Researcher: This site on a Clostridium DUF2922 domain-containing protein asks an antibody to satisfy a strand's backbone hydrogen bonds while covering greasy side chains interspersed with charges.

The target is: MSNILSISFITSNGSKASLSIADVRENITKEEIENLMNLIIRKGYFETKNGSLIAINAAKIVKKEENKVI

The starting Fv is: VH: QVQLVESGGGVVRPGRSLRLSCAASGFTFSSYSMNWVRQAPGKGLEWVAYIRYDGSKKYYRDSVKGRFTISRDDSKNTLYLQMNSLRTEDTAVYYCARGLIITFDGDDLFSSLIVWGLGTTVTVSS VL: DIVMTQSPLSLSVTPGEPASISCRSSQSSVYSYGFPSLDWYLQKPGHSPQLLIYLTSLRASGVPDRFSGSGSGTEYTLKISRVEAEDVGVYYCMQDGLKSLTFGQGTKLEIK

Computed backbone of the complex, before any changes:
Amino acid sequence: MSNILSISFITSNGSKASLSIADVRENITKEEIENLMNLIIRKGYFETKNGSLIAINAAKIVKKEENKVI
Amino acid sequence: QVQLVESGGGVVRPGRSLRLSCAASGFTFSSYSMNWVRQAPGKGLEWVAYIRYDGSKKYYRDSVKGRFTISRDDSKNTLYLQMNSLRTEDTAVYYCARGLIITFDGDDLFSSLIVWGLGTTVTVSS
Amino acid sequence: DIVMTQSPLSLSVTPGEPASISCRSSQSSVYSYGFPSLDWYLQKPGHSPQLLIYLTSLRASGVPDRFSGSGSGTEYTLKISRVEAEDVGVYYCMQDGLKSLTFGQGTKLEIK
């Protein structure tokens, strides 16, 4: 089982952009996620065709389980 | 369970060639970027080469560029490192390592080495 | 090329006490698409390296919460809040450049 952290941000022109991080810890905390998101926004280094990342939109954890059947 | 097993190391003379293999299991090999990292006796870690999951990008440390070739065969779940014109400074334990998948709007961003093999030893001596 | 400089290169720690390892990059790790791409690895005696911290501050699966990472720009720190005997080994920072990966020279941690 693997956990994928999906973080989305609001860009300066009002669009959304997303960051996907595979294989995050199953017990990753809300605080850890918020700190990472705020570090990204505070530094302003992600540039998109829709401008810089200015705000947090959402964060979710997607659990992926693969069962080999052949 | 995710596993990487290297093979093909040995003792060779300078100027000769070796091909290292890394057998992958427990994950969808074709979805992951892969790396070779080496460690000379008593020394630190040194990145050697990178290959993107689809094979579209390959990068090498400067000291091996032109001599080493990284490749992958997804039908065999195997990563390769072809090492030509070997030198004594290439003596090391060679690890294969699977990169973490991090994407931004569909583009790869980082190669954090989340899974490591056990290593295979290459000794180049006269 | 990026040069990663670790400090100290060696430390001895009394069990239960904290430890701190610094990593300084000759260039900022942040690029136009870039999140700070600074990792920490531990190589225990006789073992392959293992990832501890990635993206500056995220702990890898199975890594105890006494390990934490922080930093930005060219200065990064790994902290161990209470050192245990199993923490002995060599710690490496690593930065992802656009077309290369660069490790620091390593920091050997011992128990005294």

Modeller: Every structure and binding effect here is computed, not measured. HC and LC mark the antibody's heavy and light chains, each numbered sequentially.

Researcher: True or false: the LC Y54S mutant is predicted to outperform the starting design.

Modeller: False, it falls far behind. This framework tyrosine rests against target I21, and serine may leave a gap there. The mutant has no reliable modelled pose, so that explanation is tentative.

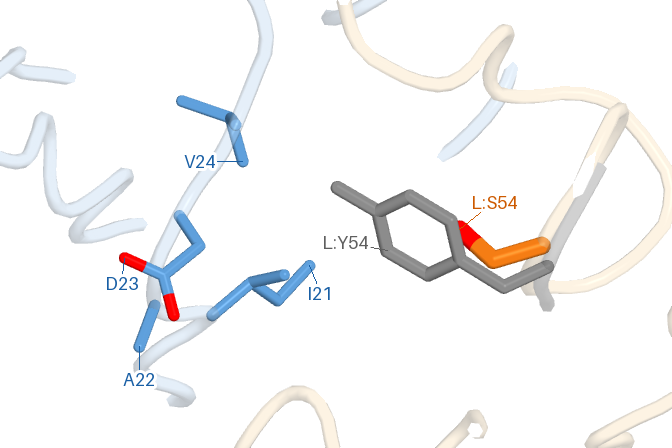
LC Y54S near target I21, D23 and V24, with the old side chain gray, the new orange and the target blue. Each close-up shows one of several predicted models, with close polar atoms joined by dashes; the description keeps to bonds found in a majority of the models.

Researcher: Is predicted binding lost with HC T103Y + LC A60G?

Modeller: Yes, it declines. The CDR-H3 tyrosine keeps the backbone hydrogen bond to target S20 and adds packing there, but neighbouring HC F104 and D105 lose contact with target L53 and A17, respectively. LC position 60 only grazes target R25 either way. Either replacement could be responsible.

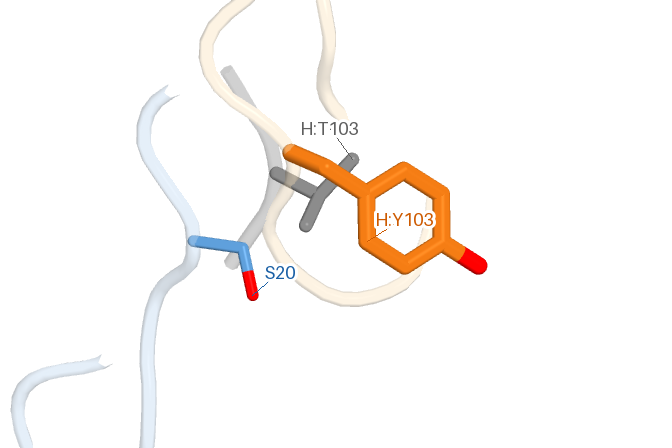
HC T103Y beside target S20.

Researcher: Would LC S32R be expected to bind better or worse than the running best?

Modeller: Better, and it carries forward. The CDR-L1 serine skims target Y45, F46 and E47, whereas arginine finds no stable partner, and the salt bridge from HC R98 to target D23 disappears. The contacts don't explain the gain.

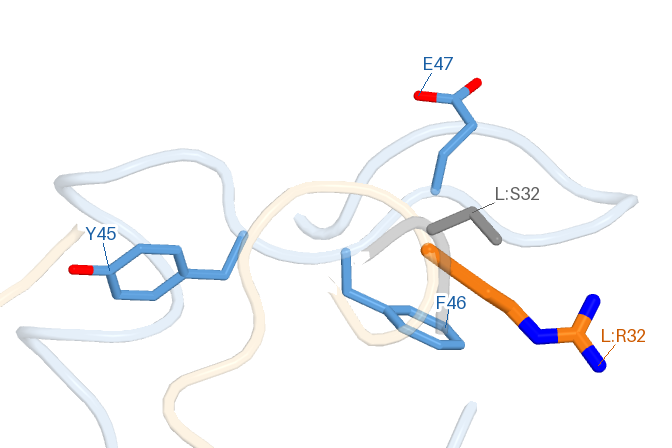
LC S32R near target Y45, F46 and E47.

Researcher: True or false: LC R59W beats the running best in predicted binding.

Modeller: False, it does far worse. Although this CDR-L2 arginine sits near the positive target R25, it makes a backbone hydrogen bond there and a salt bridge to target E32. Tryptophan merely lies against both, suggesting that bulk cannot replace those polar interactions.

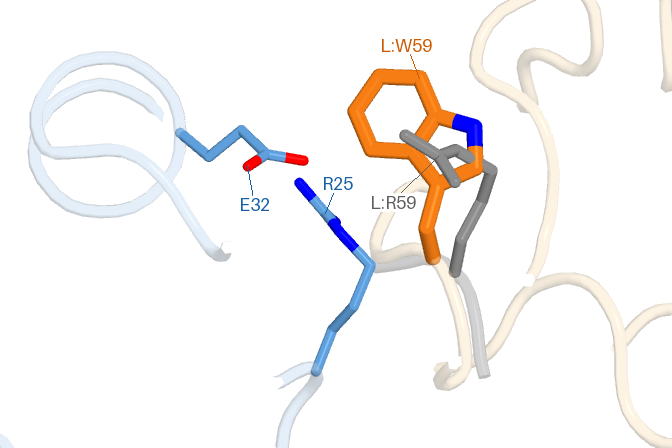
LC R59W with target R25 and E32.

Researcher: Does HC I101K + HC T103V cost any predicted binding?

Modeller: No, it's about the same, so the running best stays. These CDR-H3 positions retain their backbone pairing with target A22 and S20, respectively. Main-chain hydrogen bonds can survive a change of side chain, which may explain the tolerance.

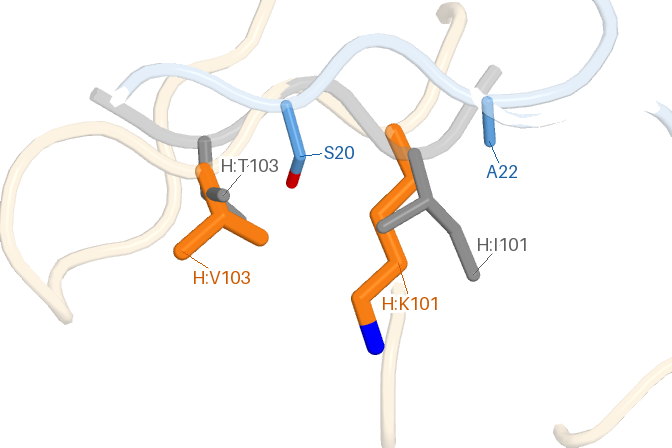
HC I101K + HC T103V along target S20 and A22.

Researcher: Is LC F35Y + LC S57I predicted to bind better or worse?

Modeller: Better, and both replacements are kept. In CDR-L1, the ring shifts from target L19 and I40 to F46. In CDR-L2, a serine with no lasting contact becomes an isoleucine touching target N35 and L36. Covering that helix with a nonpolar side chain plausibly helps, though neither replacement is tested alone.

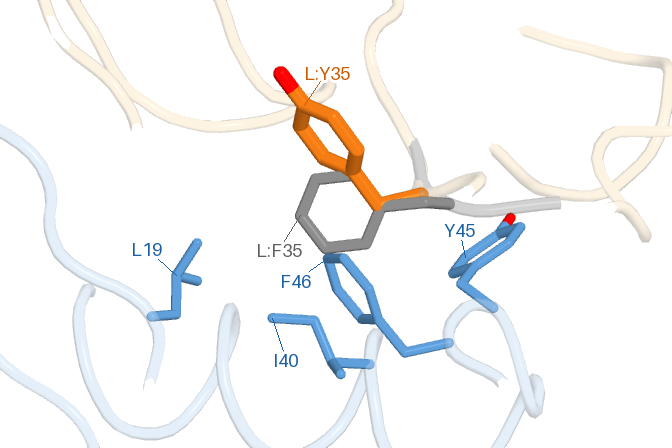
LC F35Y among target L19, I40, Y45 and F46.

Researcher: True or false: LC P36L is expected to outperform the running best.

Modeller: True, by a wide margin, and it becomes the running best. The CDR-L1 proline touches target Y45 and F46; leucine keeps both and reaches I40, probably filling this hydrophobic patch more fully. Elsewhere, LC R32 meets target Y45 and HC R98 regains target D23, although some contacts around CDR-L2 drop away.

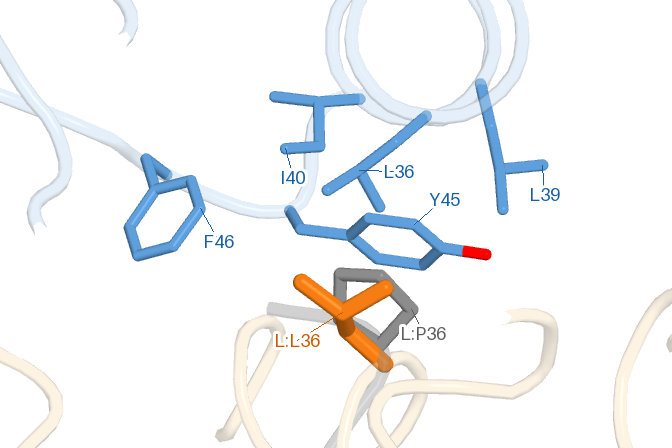
LC P36L with target I40, Y45 and F46.

Researcher: Is modelled binding lost with HC D105E?

Modeller: No, it's preserved, but the replacement isn't adopted. Like aspartate, this CDR-H3 glutamate contacts target A17 and hydrogen-bonds to the S18 backbone. The longer acid adds a hydrogen bond to target S18 without evident benefit, perhaps because water competes for it.

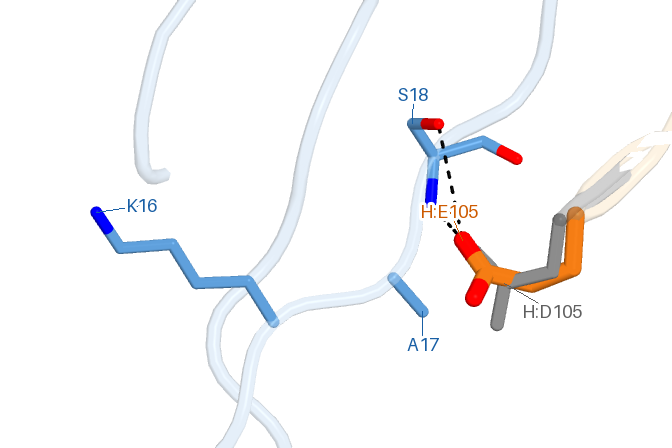
HC D105E beside target K16, A17 and S18.

Researcher: Does HC I102T + LC R59N come out better or worse in predicted binding?

Modeller: Worse. The smaller, more polar CDR-H3 threonine contacts target L19 instead of I21. The asparagine makes a backbone hydrogen bond to target R25 but, being neutral, forfeits the salt bridge to target E32. Either loss could matter.

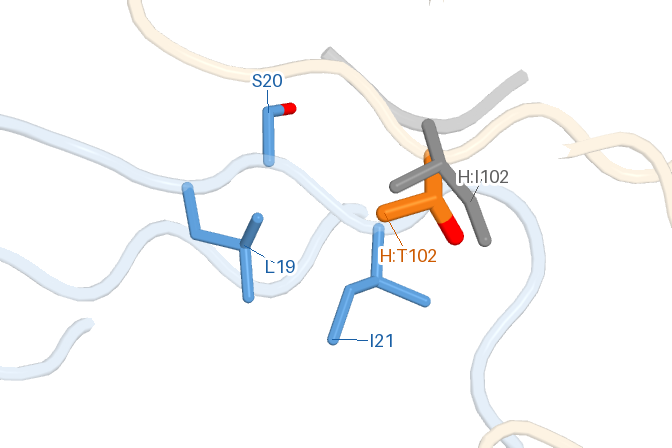
HC I102T near target L19, S20 and I21.

Researcher: True or false: the predictions put HC I101K + LC S29V ahead of the running best.

Modeller: False, it underperforms. The lysine preserves backbone pairing with target A22, and LC position 29, in CDR-L1, has no settled target contact before or after. LC S72 even picks up target K43, so the contacts leave this decline unexplained.

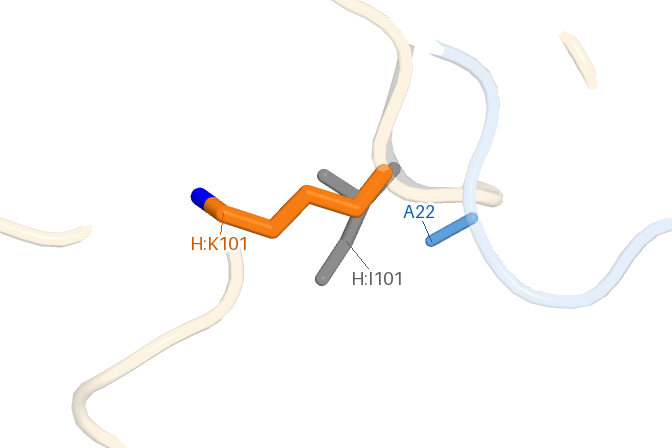
HC I101K beside target A22.

Researcher: Is predicted binding lost with HC F104H?

Modeller: Yes, it drops sharply. This CDR-H3 phenylalanine nestles among target A17, S18, L19, F46, T48 and L53. Histidine only brushes the strand residues of that set, and several CDR-L1 contacts with target Y45 vanish. A smaller, polar ring seems poorly suited to this largely nonpolar pocket.

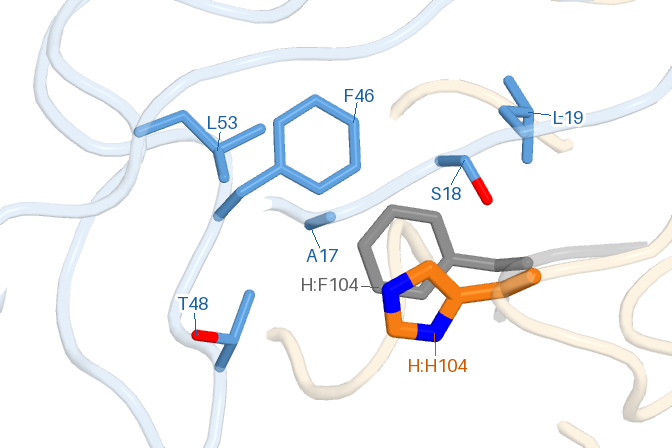
HC F104H among target A17, L19, F46, T48 and L53.

Researcher: Would LC R32S + LC L36I be expected to bind better or worse?

Modeller: Worse. In the running best, LC R32 now hydrogen-bonds to the target G44 backbone and forms a salt bridge with target E47; serine offers only backbone pairing with E47. The isoleucine gains target L36 and L39 but gives up Y45. Lost charge pairing or altered branching could each contribute.

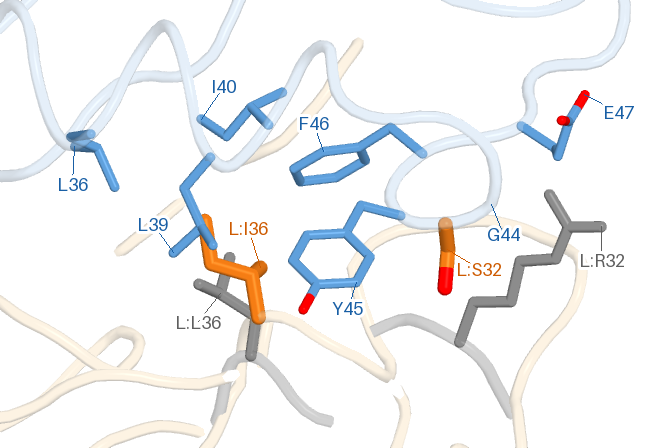
LC R32S + LC L36I with target L36, L39, G44, Y45 and E47.

Researcher: True or false: HC F104W + LC R32I improves on the running best's predicted binding.

Modeller: False, it does worse. Tryptophan keeps the pocket contacts and adds target F9, while adjacent HC D105 loses some hold on the strand. Isoleucine sheds arginine's bonds to target G44 and E47 and scarcely reaches Y45. The pairing leaves tryptophan's own effect unknown.

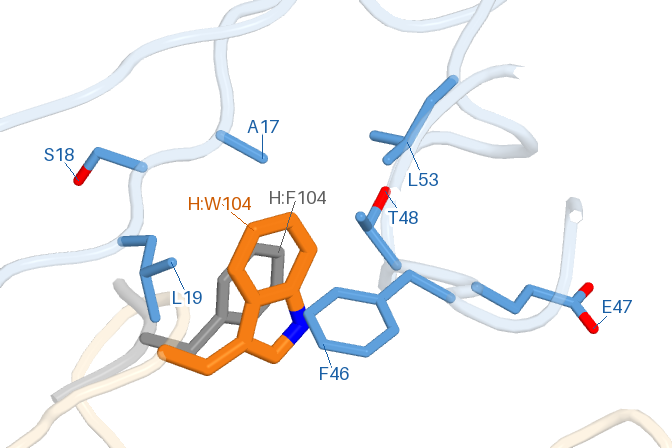
HC F104W among target L19, F46, T48 and L53.

Researcher: Does computed binding fall with LC L55K + LC R59K?

Modeller: Yes, steeply. LC K59 retains the salt bridge to target E32, while LC K55, also in CDR-L2, abandons leucine's packing against target I21 and just grazes target L36. A charge beside those hydrophobic residues is a plausible cause, though it isn't isolated.

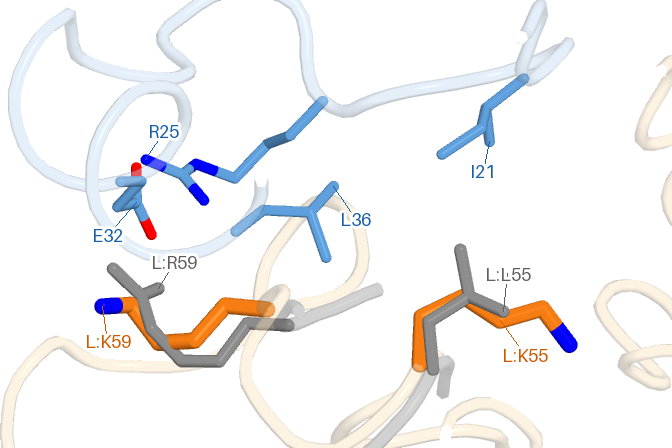
LC L55K + LC R59K near target I21, R25, E32 and L36.

Researcher: Is LC R32Y predicted to bind better or worse than the running best?

Modeller: Worse. Tyrosine still leans on target Y45, but the hydrogen bond to target G44 and the salt bridge to E47 are gone. This single replacement suggests that the target loop favors arginine's charge and hydrogen-bond donors over aromatic packing alone.

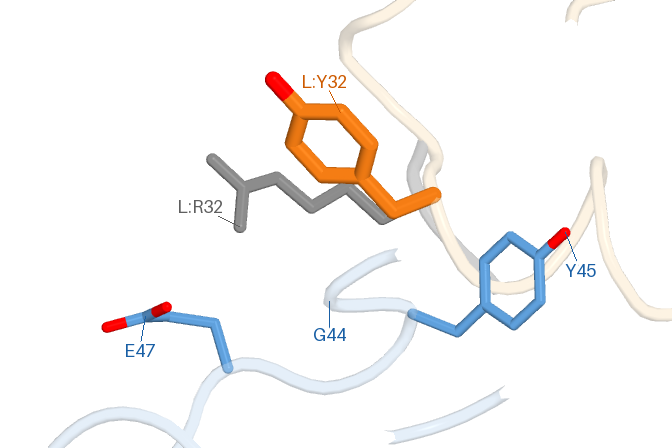
LC R32Y with target G44, Y45 and E47.

Researcher: True or false: HC S112A would outperform the running best in the predictions.

Modeller: False, it trails. Neither residue makes consistent target contact, yet HC R98 loses its salt bridge to target D23 and HC D105 a hydrogen bond to target S18. The serine hydroxyl may help shape CDR-H3, an indirect effect that these contacts cannot establish.

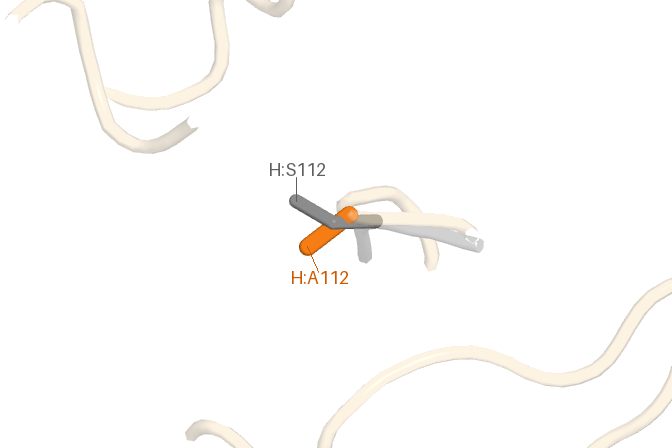
HC S112A, with no target residue near enough to draw.

Researcher: Is predicted binding lost with LC L36M + LC Y54M?

Modeller: Yes, it declines greatly. LC M36 still covers target I40, Y45 and F46. LC Y54 lightly touches target I21, D23 and V24, whereas methionine skims only I21, and nearby LC L58 and R59 lose packing. The tyrosine may brace CDR-L2, although a more flexible side chain at LC position 36 could also hurt.

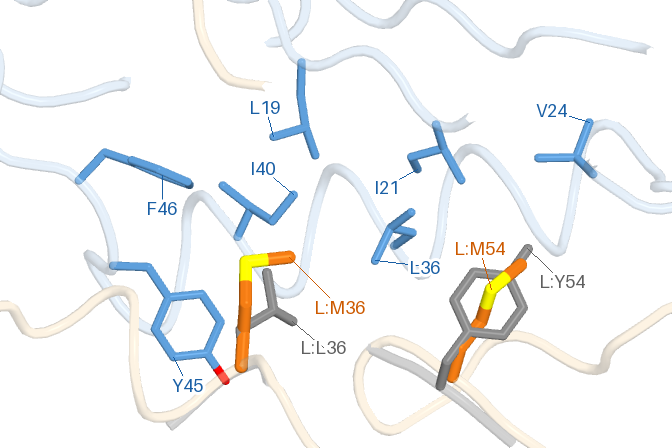
LC L36M + LC Y54M near target I21, V24, I40, Y45 and F46.

Researcher: Which design comes out best overall?

Modeller: The one carrying LC S32R + LC F35Y + LC P36L + LC S57I. It is predicted to bind far better than the start, with a confidently modelled interface.

Its sequence is: VH: QVQLVESGGGVVRPGRSLRLSCAASGFTFSSYSMNWVRQAPGKGLEWVAYIRYDGSKKYYRDSVKGRFTISRDDSKNTLYLQMNSLRTEDTAVYYCARGLIITFDGDDLFSSLIVWGLGTTVTVSS VL: DIVMTQSPLSLSVTPGEPASISCRSSQSSVYRYGYLSLDWYLQKPGHSPQLLIYLTILRASGVPDRFSGSGSGTEYTLKISRVEAEDVGVYYCMQDGLKSLTFGQGTKLEIK

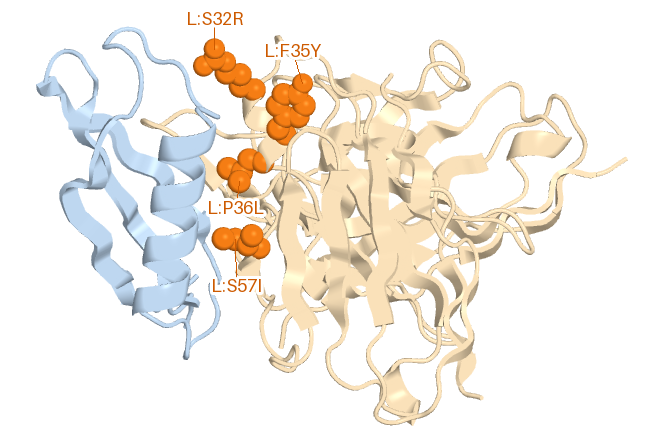
The whole final complex, with the target pale blue, the binder pale orange and the changed side chains as orange spheres.

Researcher: What does this target want from a binder?

Modeller: The predictions favor a CDR-H3 that pairs the backbone of HC positions 101, 103 and 105 with the target strand, sets HC F104 in the nonpolar pocket and lays HC I102 against target I21. They favor leucine at LC position 36 against target I40, Y45 and F46, with LC Y35 and I57 supported only as a pair. Around that core, LC R32, LC R59 and HC R98 meet target E47, E32 and D23, respectively, though HC R98 is never varied.

They disfavor histidine in the pocket, aromatic replacements for those LC arginines, and possibly a charge in place of LC L55. They also favor keeping LC Y54 and HC S112, so sparse target contact does not make a residue safe to replace.